Side-chain changes in an antibody Fv modelled against a helicase helix-turn-helix domain

A small helical domain poses a mixed chemical problem: an antibody must cover exposed nonpolar side chains while accommodating nearby lysines and the polar backbone of loops. The target here was the helicase helix-turn-helix domain-containing protein of Pseudobacteroides cellulosolvens. All structures and binding changes came from computation, and none was measured.

Target sequence: MKTSTIEDHLSTFVASGELKISELIEQPRLDLIVSAFKKHGTAFIQPVKEELRDDVTYGELKLVKAYLMSGRY

Starting Fv: VH: EVQLVESGGGLVQPGRSLRLSCAASGFTFSDENMHWVRQVPGKGLEWVSGISSSGSYAGYVKSVKGRFTISRDNAKNSLYLQMNSLRAEDTALYYCVKLMDYVKDESESDSWGQGTLVTVSS VL: DIQMTQSPSTLSASVGDRVTITCRASQSVLRALAWYQQKPGKAPKFLIYKASNLARGTPSRFSGSGDGTEFSLTISSLQPDDFATYYCLETFKTPFTFGQGTKVEIK

This is the structural model for those sequences.
């Protein structure tokens, strides 16, 4: 199974509440990504990736986006 | 107090160009995504375009993609919409909009200008 | 692109009525859904964000619910100030899409 496929499944579970974001991303890192989403808005993943560059992966951005949209934060 | 003041609307012929401006005040403009929303008088709302706070990402509704360009100047607290190859269906009241960043405190809200009217007619 | 289908298009009601307006998205927009009120000659007024959160200044008789593809706005006891047109907006991805609107009229 490819890493991107695993991340897609994890994002689905985070969005549904079946998997907690705390099991996937440590709090300091989560806080960093959430701050970037606050700055750039939730619809635009590219500005978040551009800001965080090598500190984050697209997979992590997907997971945090799903978490934010679930309302479970 | 957040204020958004649009300008640059008017009557233009089809195929011509027009540039809308929006002067922003009362918030940290460089921290916010900005948007253009239009409304034909008596009709519904249509999102036209949005731009990220840094200006590095922009999105457009399909009917204007390739003809309209959204831009911003954070040093001047200004948002722009360059409208090329105008068509009759672009006739509308154009609003400059700050959408709420819903991770901010509850005192933050959407802000809408009063709109600037664009009429595209022969 | 996401299609937003809002219903009904027009709703006749009396002061004191419970009013419910719905929006359906063609694909999940998670909770990135807002509601607006608009009166003639005015810019839209922000009512609800994240599907169910009241914006500052929104009266408590307004409530929102839903996630994913199905959303509703409810006014528990309609007041004279509430006769207006209501729109939903998804802000999940560009292009953002408004519903076509629901005009709430006095019966």
């Amino acid at each position: 199974m490819k890493t991107s496929t695993i991340e897609d499944h994890l994002s689905t579970f985070v969005a549904s509440g079946e998997l907690k974001i705390s099991e996937l991303i440590e709090q300091p890192r989560l806080d960093l990504i959430v701050s970037a989403f606050k700055k750039h808005g939730t619809a635009f993943i590219q500005p978040v990736k551009e800001e965080l560059r090598d500190d984050v992966t697209y997979g992590e951005l997907k997971l945090v986006k799903a978490y934010l949209m679930s309302g479970r934060y | 107090e957040v204020q958004l003041v649009e300008s640059g609307g008017g009557l233009v012929q089809p195929g011509r160009s027009l540039r809308l401006s929006c002067a922003a005040s009362g918030f940290t403009f460089s921290d916010e995504n900005m948007h253009w929303v239009r409304q034909v008088p008596g009709k519904g709302l249509e999102w036209v375009s949005g731009i990220s706070s840094s200006g590095s990402y922009a999105g457009y509704v399909k009917s204007v993609k390739g003809r309209f360009t959204i831009s911003r100047d954070n040093a001047k607290n200004s948002l722009y919409l360059q409208m090329n190859s105008l068509r009759a269906e672009d006739t509308a009241l154009y609003y400059c909009v700050k959408l709420m960043d819903y991770v901010k405190d509850e005192s933050e809200s959407d802000s809408w200008g009063q709109g600037t009217l664009v009429t595209v007619s022969s | 692109d996401i299609q937003m289908t809002q219903s009904p298009s027009t709703l006749s009601a009396s002061v004191g009525d419970r009013v419910t307006i719905t929006c359906r998205a063609s694909q999940s927009v998670l909770r990135a859904l807002a509601w607006y009120q608009q009166k003639p000659g005015k810019a839209p007024k922000f009512l609800i964000y994240k599907a169910s959160n009241l914006a500052r200044g929104t009266p408590s008789r307004f409530s929102g619910s839903g996630d994913g593809t199905e959303f509703s706005l409810t006014i528990s006891s309609l007041q004279p100030d509430d006769f207006a047109t209501y729109y939903c907006l998804e802000t999940f991805k560009t292009p953002f899409t408004f519903g076509q609107g629901t005009k709430v009229e006095i019966k």

Numbering is sequential along each chain. Antibody residues are marked VH or VL, and unmarked residues belong to the target. Initially, VH Asn33, VH His35, VH Tyr57 and VL Thr94 surrounded Phe44, while VH Tyr102, VL Arg31 and VL Ala32 met Met69. Each mutant was made from, and compared with, the best design up to that point, termed the working design.

In comparison to the working design, the mutant carrying VL Leu30 to Trp showed essentially no change in predicted affinity. This CDR-L1 leucine had no steady target contact to lose, and the tryptophan mutant could not be placed reliably. The starting design was retained.

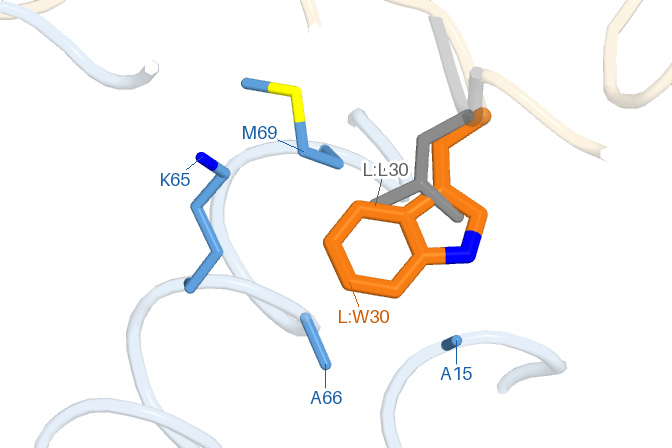
VL Leu30 to Trp, overlaid on the earlier pose near Ala15, Ala66 and Met69, with the old side chain gray, the new one orange and target residues blue. Only one of the repeated predictions is pictured each time, with dashes for its possible hydrogen bonds; the text counts only contacts that most of the models share.

With VH Ser52 to Asn, VH Tyr57 to Arg, VH Tyr102 to Phe and VL Thr94 to Asn, predicted binding weakened. Three of the original residues had bordered Phe44, with VH Tyr57 also covering Gln46 and Pro47. More polar surroundings may have suited that ring poorly, but the mutant's pose was uncertain and no change was isolated.

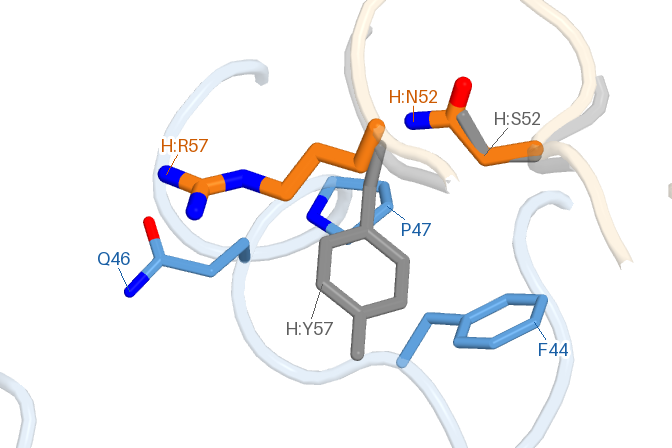
VH Tyr57 to Arg and VH Ser52 to Asn, overlaid on the earlier pose beside Phe44, Gln46 and Pro47.

VL Phe92 to Ser was predicted to enhance affinity greatly, and this mutant became the working design. The CDR-L3 phenylalanine had only grazed Ala43 and Lys65, whereas serine hydrogen-bonded to Lys65 through its backbone. The pose shifted, bringing VH Asp101 against Gly41 and into hydrogen bonds with the side chain and backbone of Thr42. Removing the ring probably let the Fv settle differently.

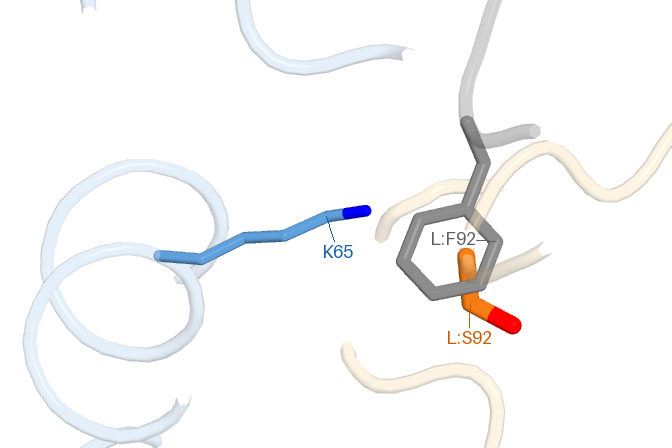
VL Phe92 to Ser, with Lys65.

Once VH Ser52 to Asn, VH Tyr57 to Asp, VH Asp101 to Asn and VL Leu30 to Thr were in the sequence, predicted affinity was much lower. The replaced residues had engaged Phe44, Thr42 and, through VL Leu30, Ala15 and Ala66. No dependable pose emerged, and the loss could not be apportioned.

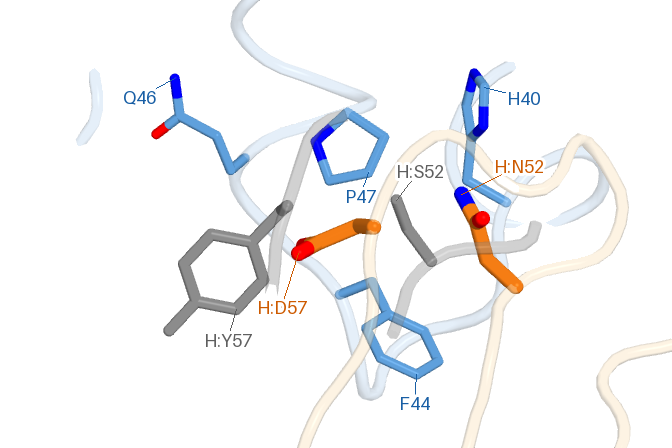
VH Tyr57 to Asp and VH Ser52 to Asn, near His40, Phe44, Gln46 and Pro47.

Once VH Asp101 to Tyr was introduced, the modelled interaction weakened sharply and its geometry became uncertain. A compact carboxylate in CDR-H3 could accept hydrogen bonds from both the hydroxyl and the backbone of Thr42, an arrangement that a bulky phenol probably could not reproduce.

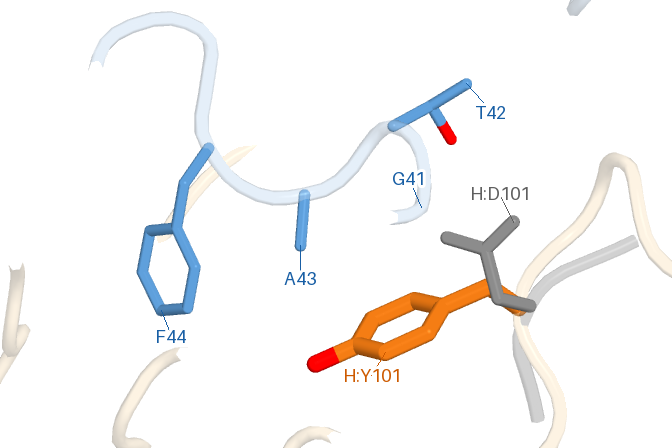
VH Asp101 to Tyr, beside Gly41, Thr42, Ala43 and Phe44.

Relative to the working design, the mutant carrying VH Tyr102 to Phe showed a gain in predicted affinity, and the change was kept. Tyrosine had rested on Met69; phenylalanine reached Leu68 as well, and neighbouring VH Val103 gained Phe37. Dropping the hydroxyl plausibly suited this nonpolar patch.

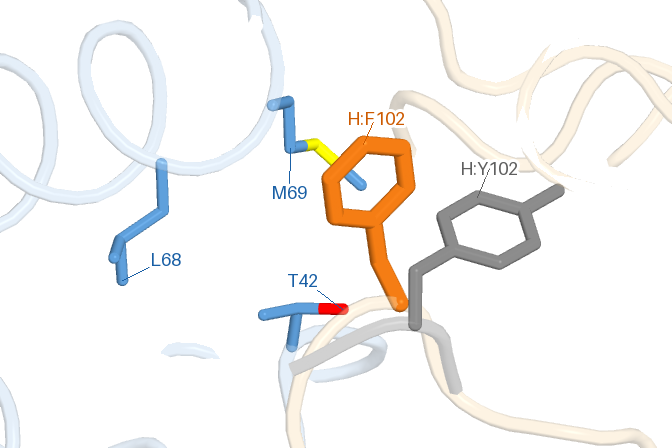
VH Tyr102 to Phe, with Thr42, Leu68 and Met69.

With VH Lys104 to Ile, VH Asp105 to Tyr, VL Leu30 to Gly and VL Arg31 to Lys, computed binding weakened greatly. VH Lys104 had lain along Lys38, Lys39 and Gly41 and bonded to the Lys39 backbone; isoleucine kept only Lys38. VH Val103 lost Phe37 and Lys38, while VH Tyr105 found no steady partner. CDR-L1 retained its backbone bond to Met69 but gave up packing on Ala66 and Ser70. Either loop could have contributed.

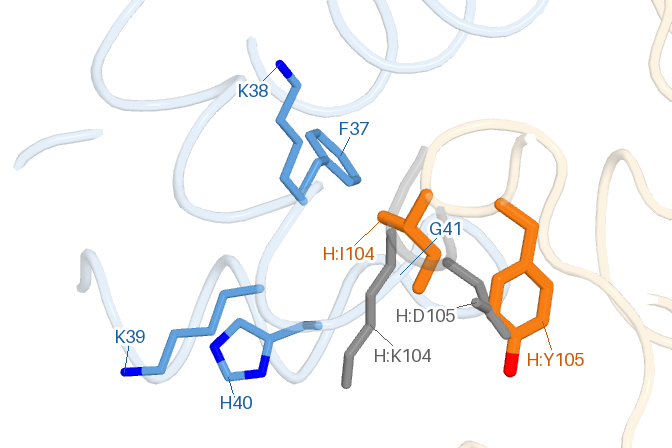
VH Lys104 to Ile and VH Asp105 to Tyr, near the stretch from Phe37 to Gly41.

VH Asp105 to Pro was predicted to preserve affinity, and it was not adopted. Neither residue contacted the target steadily. Adjacent VH Lys104 lost its Lys38 contact and its bond to the Lys39 backbone, suggesting that these were dispensable.

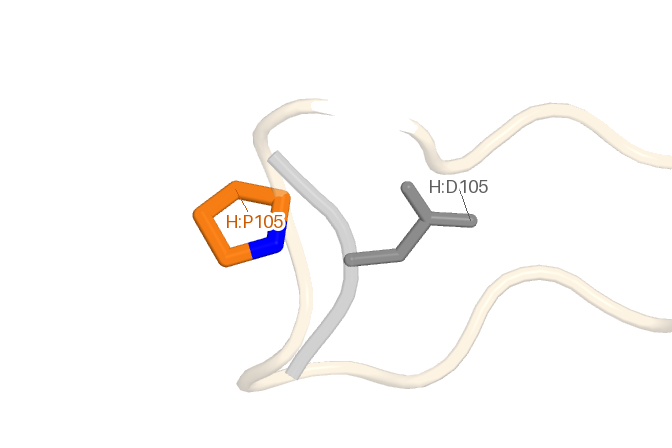
VH Asp105 to Pro, with no target residue close enough to be drawn.

Once VL Val29 to Ile, VL Leu30 to Gly, VL Thr91 to Lys and VL Ser92 to Phe were in the sequence, predicted affinity was higher, and all four were carried forward. The restored phenylalanine kept the backbone bond to Lys65 and now covered Ala15, Ala66 and Met69, the last two previously contacted by VL Leu30. Glycine may have vacated room for the ring, although no mutant isolated this pairing. VL Ile29 and VL Lys91 only brushed Met69. Framework VL Asp67 gained a salt bridge to Arg72, while VH Phe102 lost Leu68 and VH Lys104 its bond to Lys39.

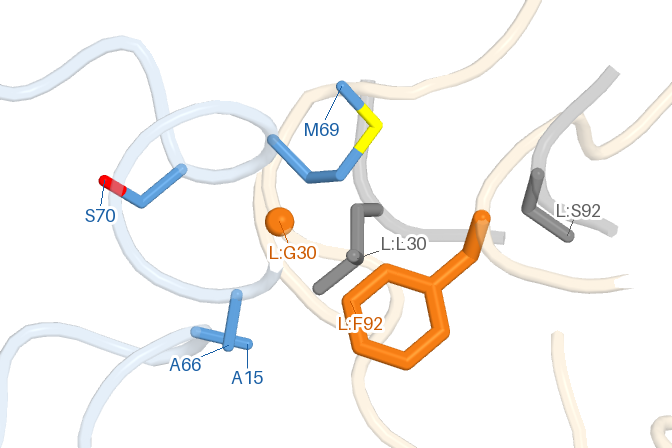
VL Ser92 to Phe and VL Leu30 to Gly, with Ala15, Ala66, Met69 and Ser70.

Once VL Ala32 to Val was introduced, the predicted interaction weakened. Both CDR-L1 residues lay against Met69, so the contacts did not explain the loss; the branched side chain may have been crowded.

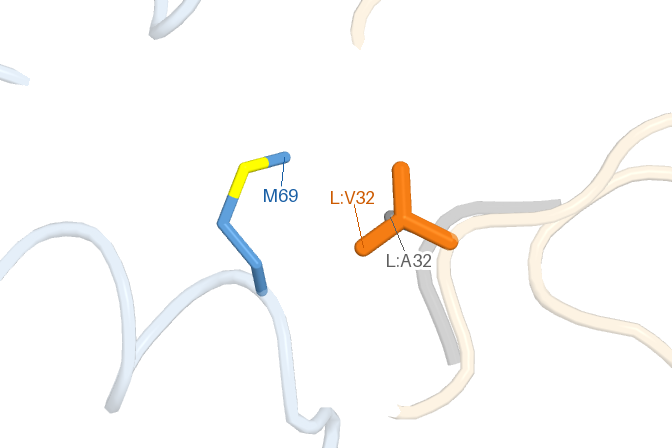
VL Ala32 to Val, with Met69.

In comparison to the working design, the mutant carrying VH Gly50 to Arg showed a large loss of predicted affinity. The CDR-H2 glycine had sat just within reach of Phe44. A long, charged side chain probably lacked room there, although the complex was too uncertain to show it.

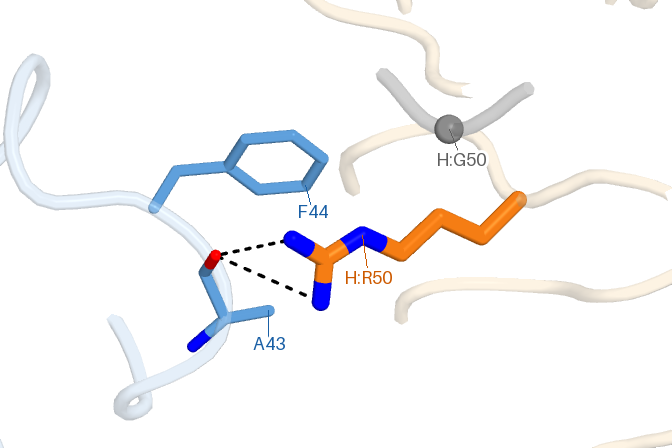
VH Gly50 to Arg, near Ala43 and Phe44.

With VH Lys104 to Pro, modelled binding weakened. Lysine had run along Lys38 through Gly41; proline kept only Lys38 from that stretch and met Leu68 and Tyr73 instead. VH Phe102 gained a backbone bond to Thr42, but VH Val103 lost Thr42 and Leu68, suggesting an unfavourable reshaping of CDR-H3.

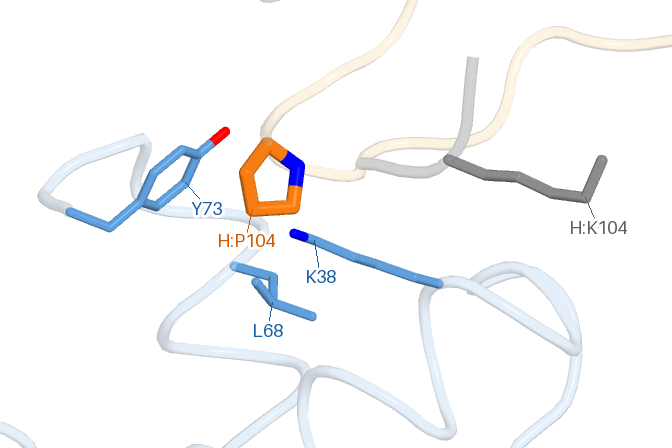
VH Lys104 to Pro, with the old binder overlaid on the new pose near Lys38, Leu68 and Tyr73.

Together, VH Gly50 to Asn, VH Ser56 to Thr, VH Tyr57 to Ser and VL Phe96 to Tyr were predicted to reduce affinity greatly. VH Asn50 pressed on Phe44, but VH Thr56 lacked serine's hydrogen bond to Glu50, VH Ser57 fell short of Gln46, and VL Tyr96 loosened from Ala43. VH Asn33 also lost its bond to the His40 backbone. The damage could not be traced to one change.

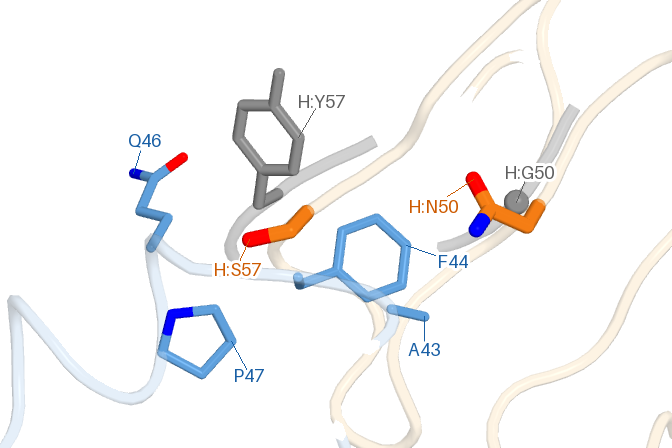
VH Tyr57 to Ser and VH Gly50 to Asn, with Ala43, Phe44, Gln46 and Pro47.

Once VH Asp101 to Arg was in the sequence, predicted affinity was much lower. Arginine still touched Gly41 and bonded to the Lys39 backbone, but the hydrogen bonds to Thr42 disappeared. As with tyrosine, this suggested a need for a short acceptor.

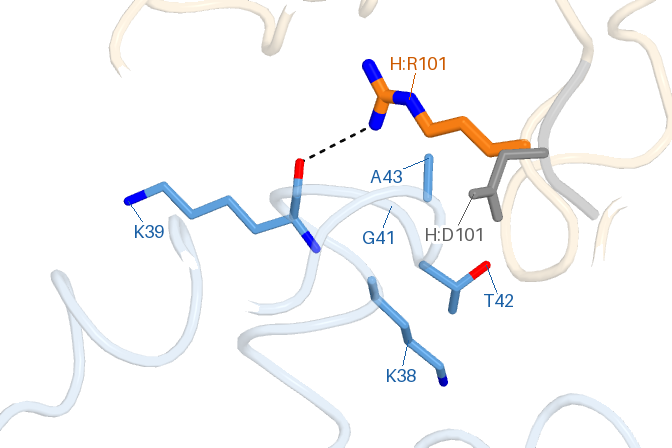
VH Asp101 to Arg, with Lys39, Gly41 and Thr42.

Once VH Tyr57 to Arg, VH Phe102 to Arg, VL Ser28 to Arg and VL Gly30 to Ser were introduced, the computed interaction weakened markedly. The rings on Phe44 and Met69 were both replaced by charged groups, and two small CDR-L1 residues near Ala15 were enlarged. Lost nonpolar packing was a plausible cause, but no reliable pose was obtained.

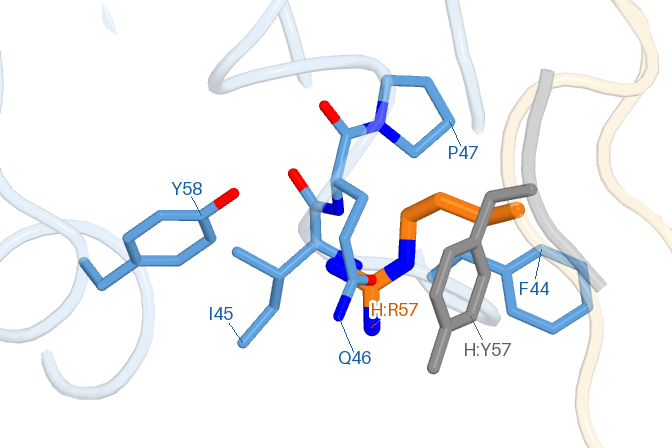
VH Tyr57 to Arg, overlaid on the earlier pose near Phe44, Gln46 and Pro47.

Relative to the working design, the mutant carrying VH Val103 to Ile showed a loss of predicted affinity. Both residues nestled among Phe37, Lys38, Thr42 and Leu68, and other residues even gained contacts, leaving the result unexplained. Valine may already have filled the space.

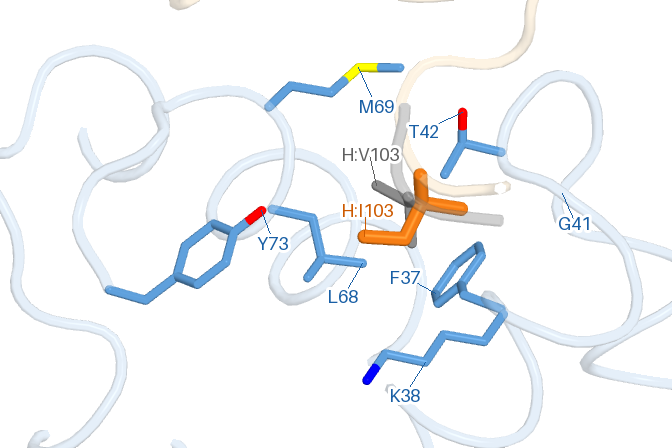
VH Val103 to Ile, among Phe37, Lys38, Thr42 and Leu68.

With VH Gly50 to Gln, predicted binding weakened greatly. Glutamine contacted Phe44 and bonded to the Ala43 backbone, and VH Tyr57 reached Pro47 and Glu50. However, the hydrogen bonds from VH Asn33 to His40, VH Ser56 to Glu50 and VL Phe92 to Lys65 were lost. Added bulk here seemed to disturb the wider interface, consistent with the arginine and asparagine mutants.

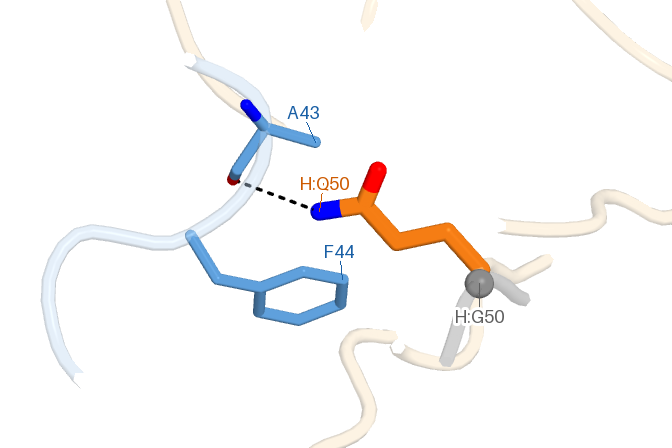
VH Gly50 to Gln, with Ala43 and Phe44.

The combination of VH Asn33 to Tyr, VH Tyr57 to Asp, VH Asp101 to Gln and VL Arg31 to Leu was predicted to reduce affinity. The pose shifted: VH Tyr33 left His40 and Phe44 for Gly41, VH Asp57 missed Gln46, and VH Gln101 lacked the Thr42 bonds. VL Leu31 moved its backbone bond from Met69 to Ser70 and lay on Gly71 and Arg72, while VH Phe102 left Met69. The new contacts apparently did not compensate.

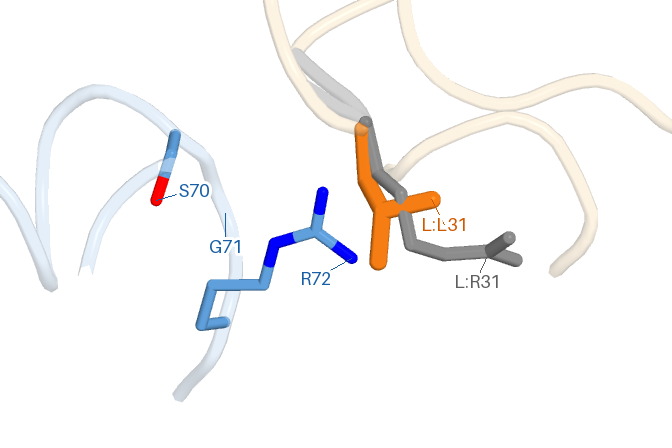
VL Arg31 to Leu, with the old binder overlaid on the new pose near Ser70, Gly71 and Arg72.

The best design overall differed from the start by VH Tyr102 to Phe, VL Val29 to Ile, VL Leu30 to Gly and VL Thr91 to Lys, with VL Phe92 restored. It was predicted to bind far better than the starting Fv, through a confidently modelled interface.

Final Fv: VH: EVQLVESGGGLVQPGRSLRLSCAASGFTFSDENMHWVRQVPGKGLEWVSGISSSGSYAGYVKSVKGRFTISRDNAKNSLYLQMNSLRAEDTALYYCVKLMDFVKDESESDSWGQGTLVTVSS VL: DIQMTQSPSTLSASVGDRVTITCRASQSIGRALAWYQQKPGKAPKFLIYKASNLARGTPSRFSGSGDGTEFSLTISSLQPDDFATYYCLEKFKTPFTFGQGTKVEIK

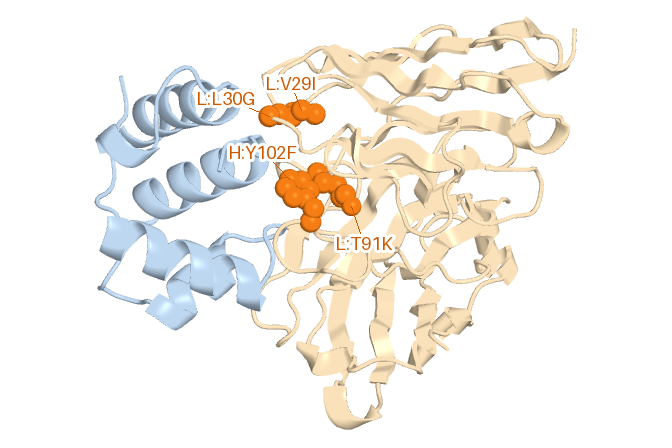
The final complex, with the target pale blue, the binder pale orange and side chains differing from the start as orange spheres.

The predictions favoured nonpolar cover for two patches and precise hydrogen bonding to the loop at Thr42. Around Met69, they favoured phenylalanine at VH 102, a small alanine at VL 32 and the backbone bond from VL Arg31. An aromatic ring at VL 92 was favoured in the company of VL Gly30 and its accompanying changes, whereas serine did much better in the starting context. Around Ala43 and Phe44, the preferred design kept VH Asn33, VH Tyr57 and VL Phe96, with glycine leaving room at VH 50; VH Ser56 and VL Asp67 supplied peripheral polar contacts. CDR-H3 was best served by a short carboxylate at VH 101, valine at VH 103 and a long, flexible lysine at VH 104. The predictions disfavoured replacing VH Asp101, enlarging VH Gly50, VH Val103 or VL Ala32, and placing proline at VH 104, even where such changes created new contacts.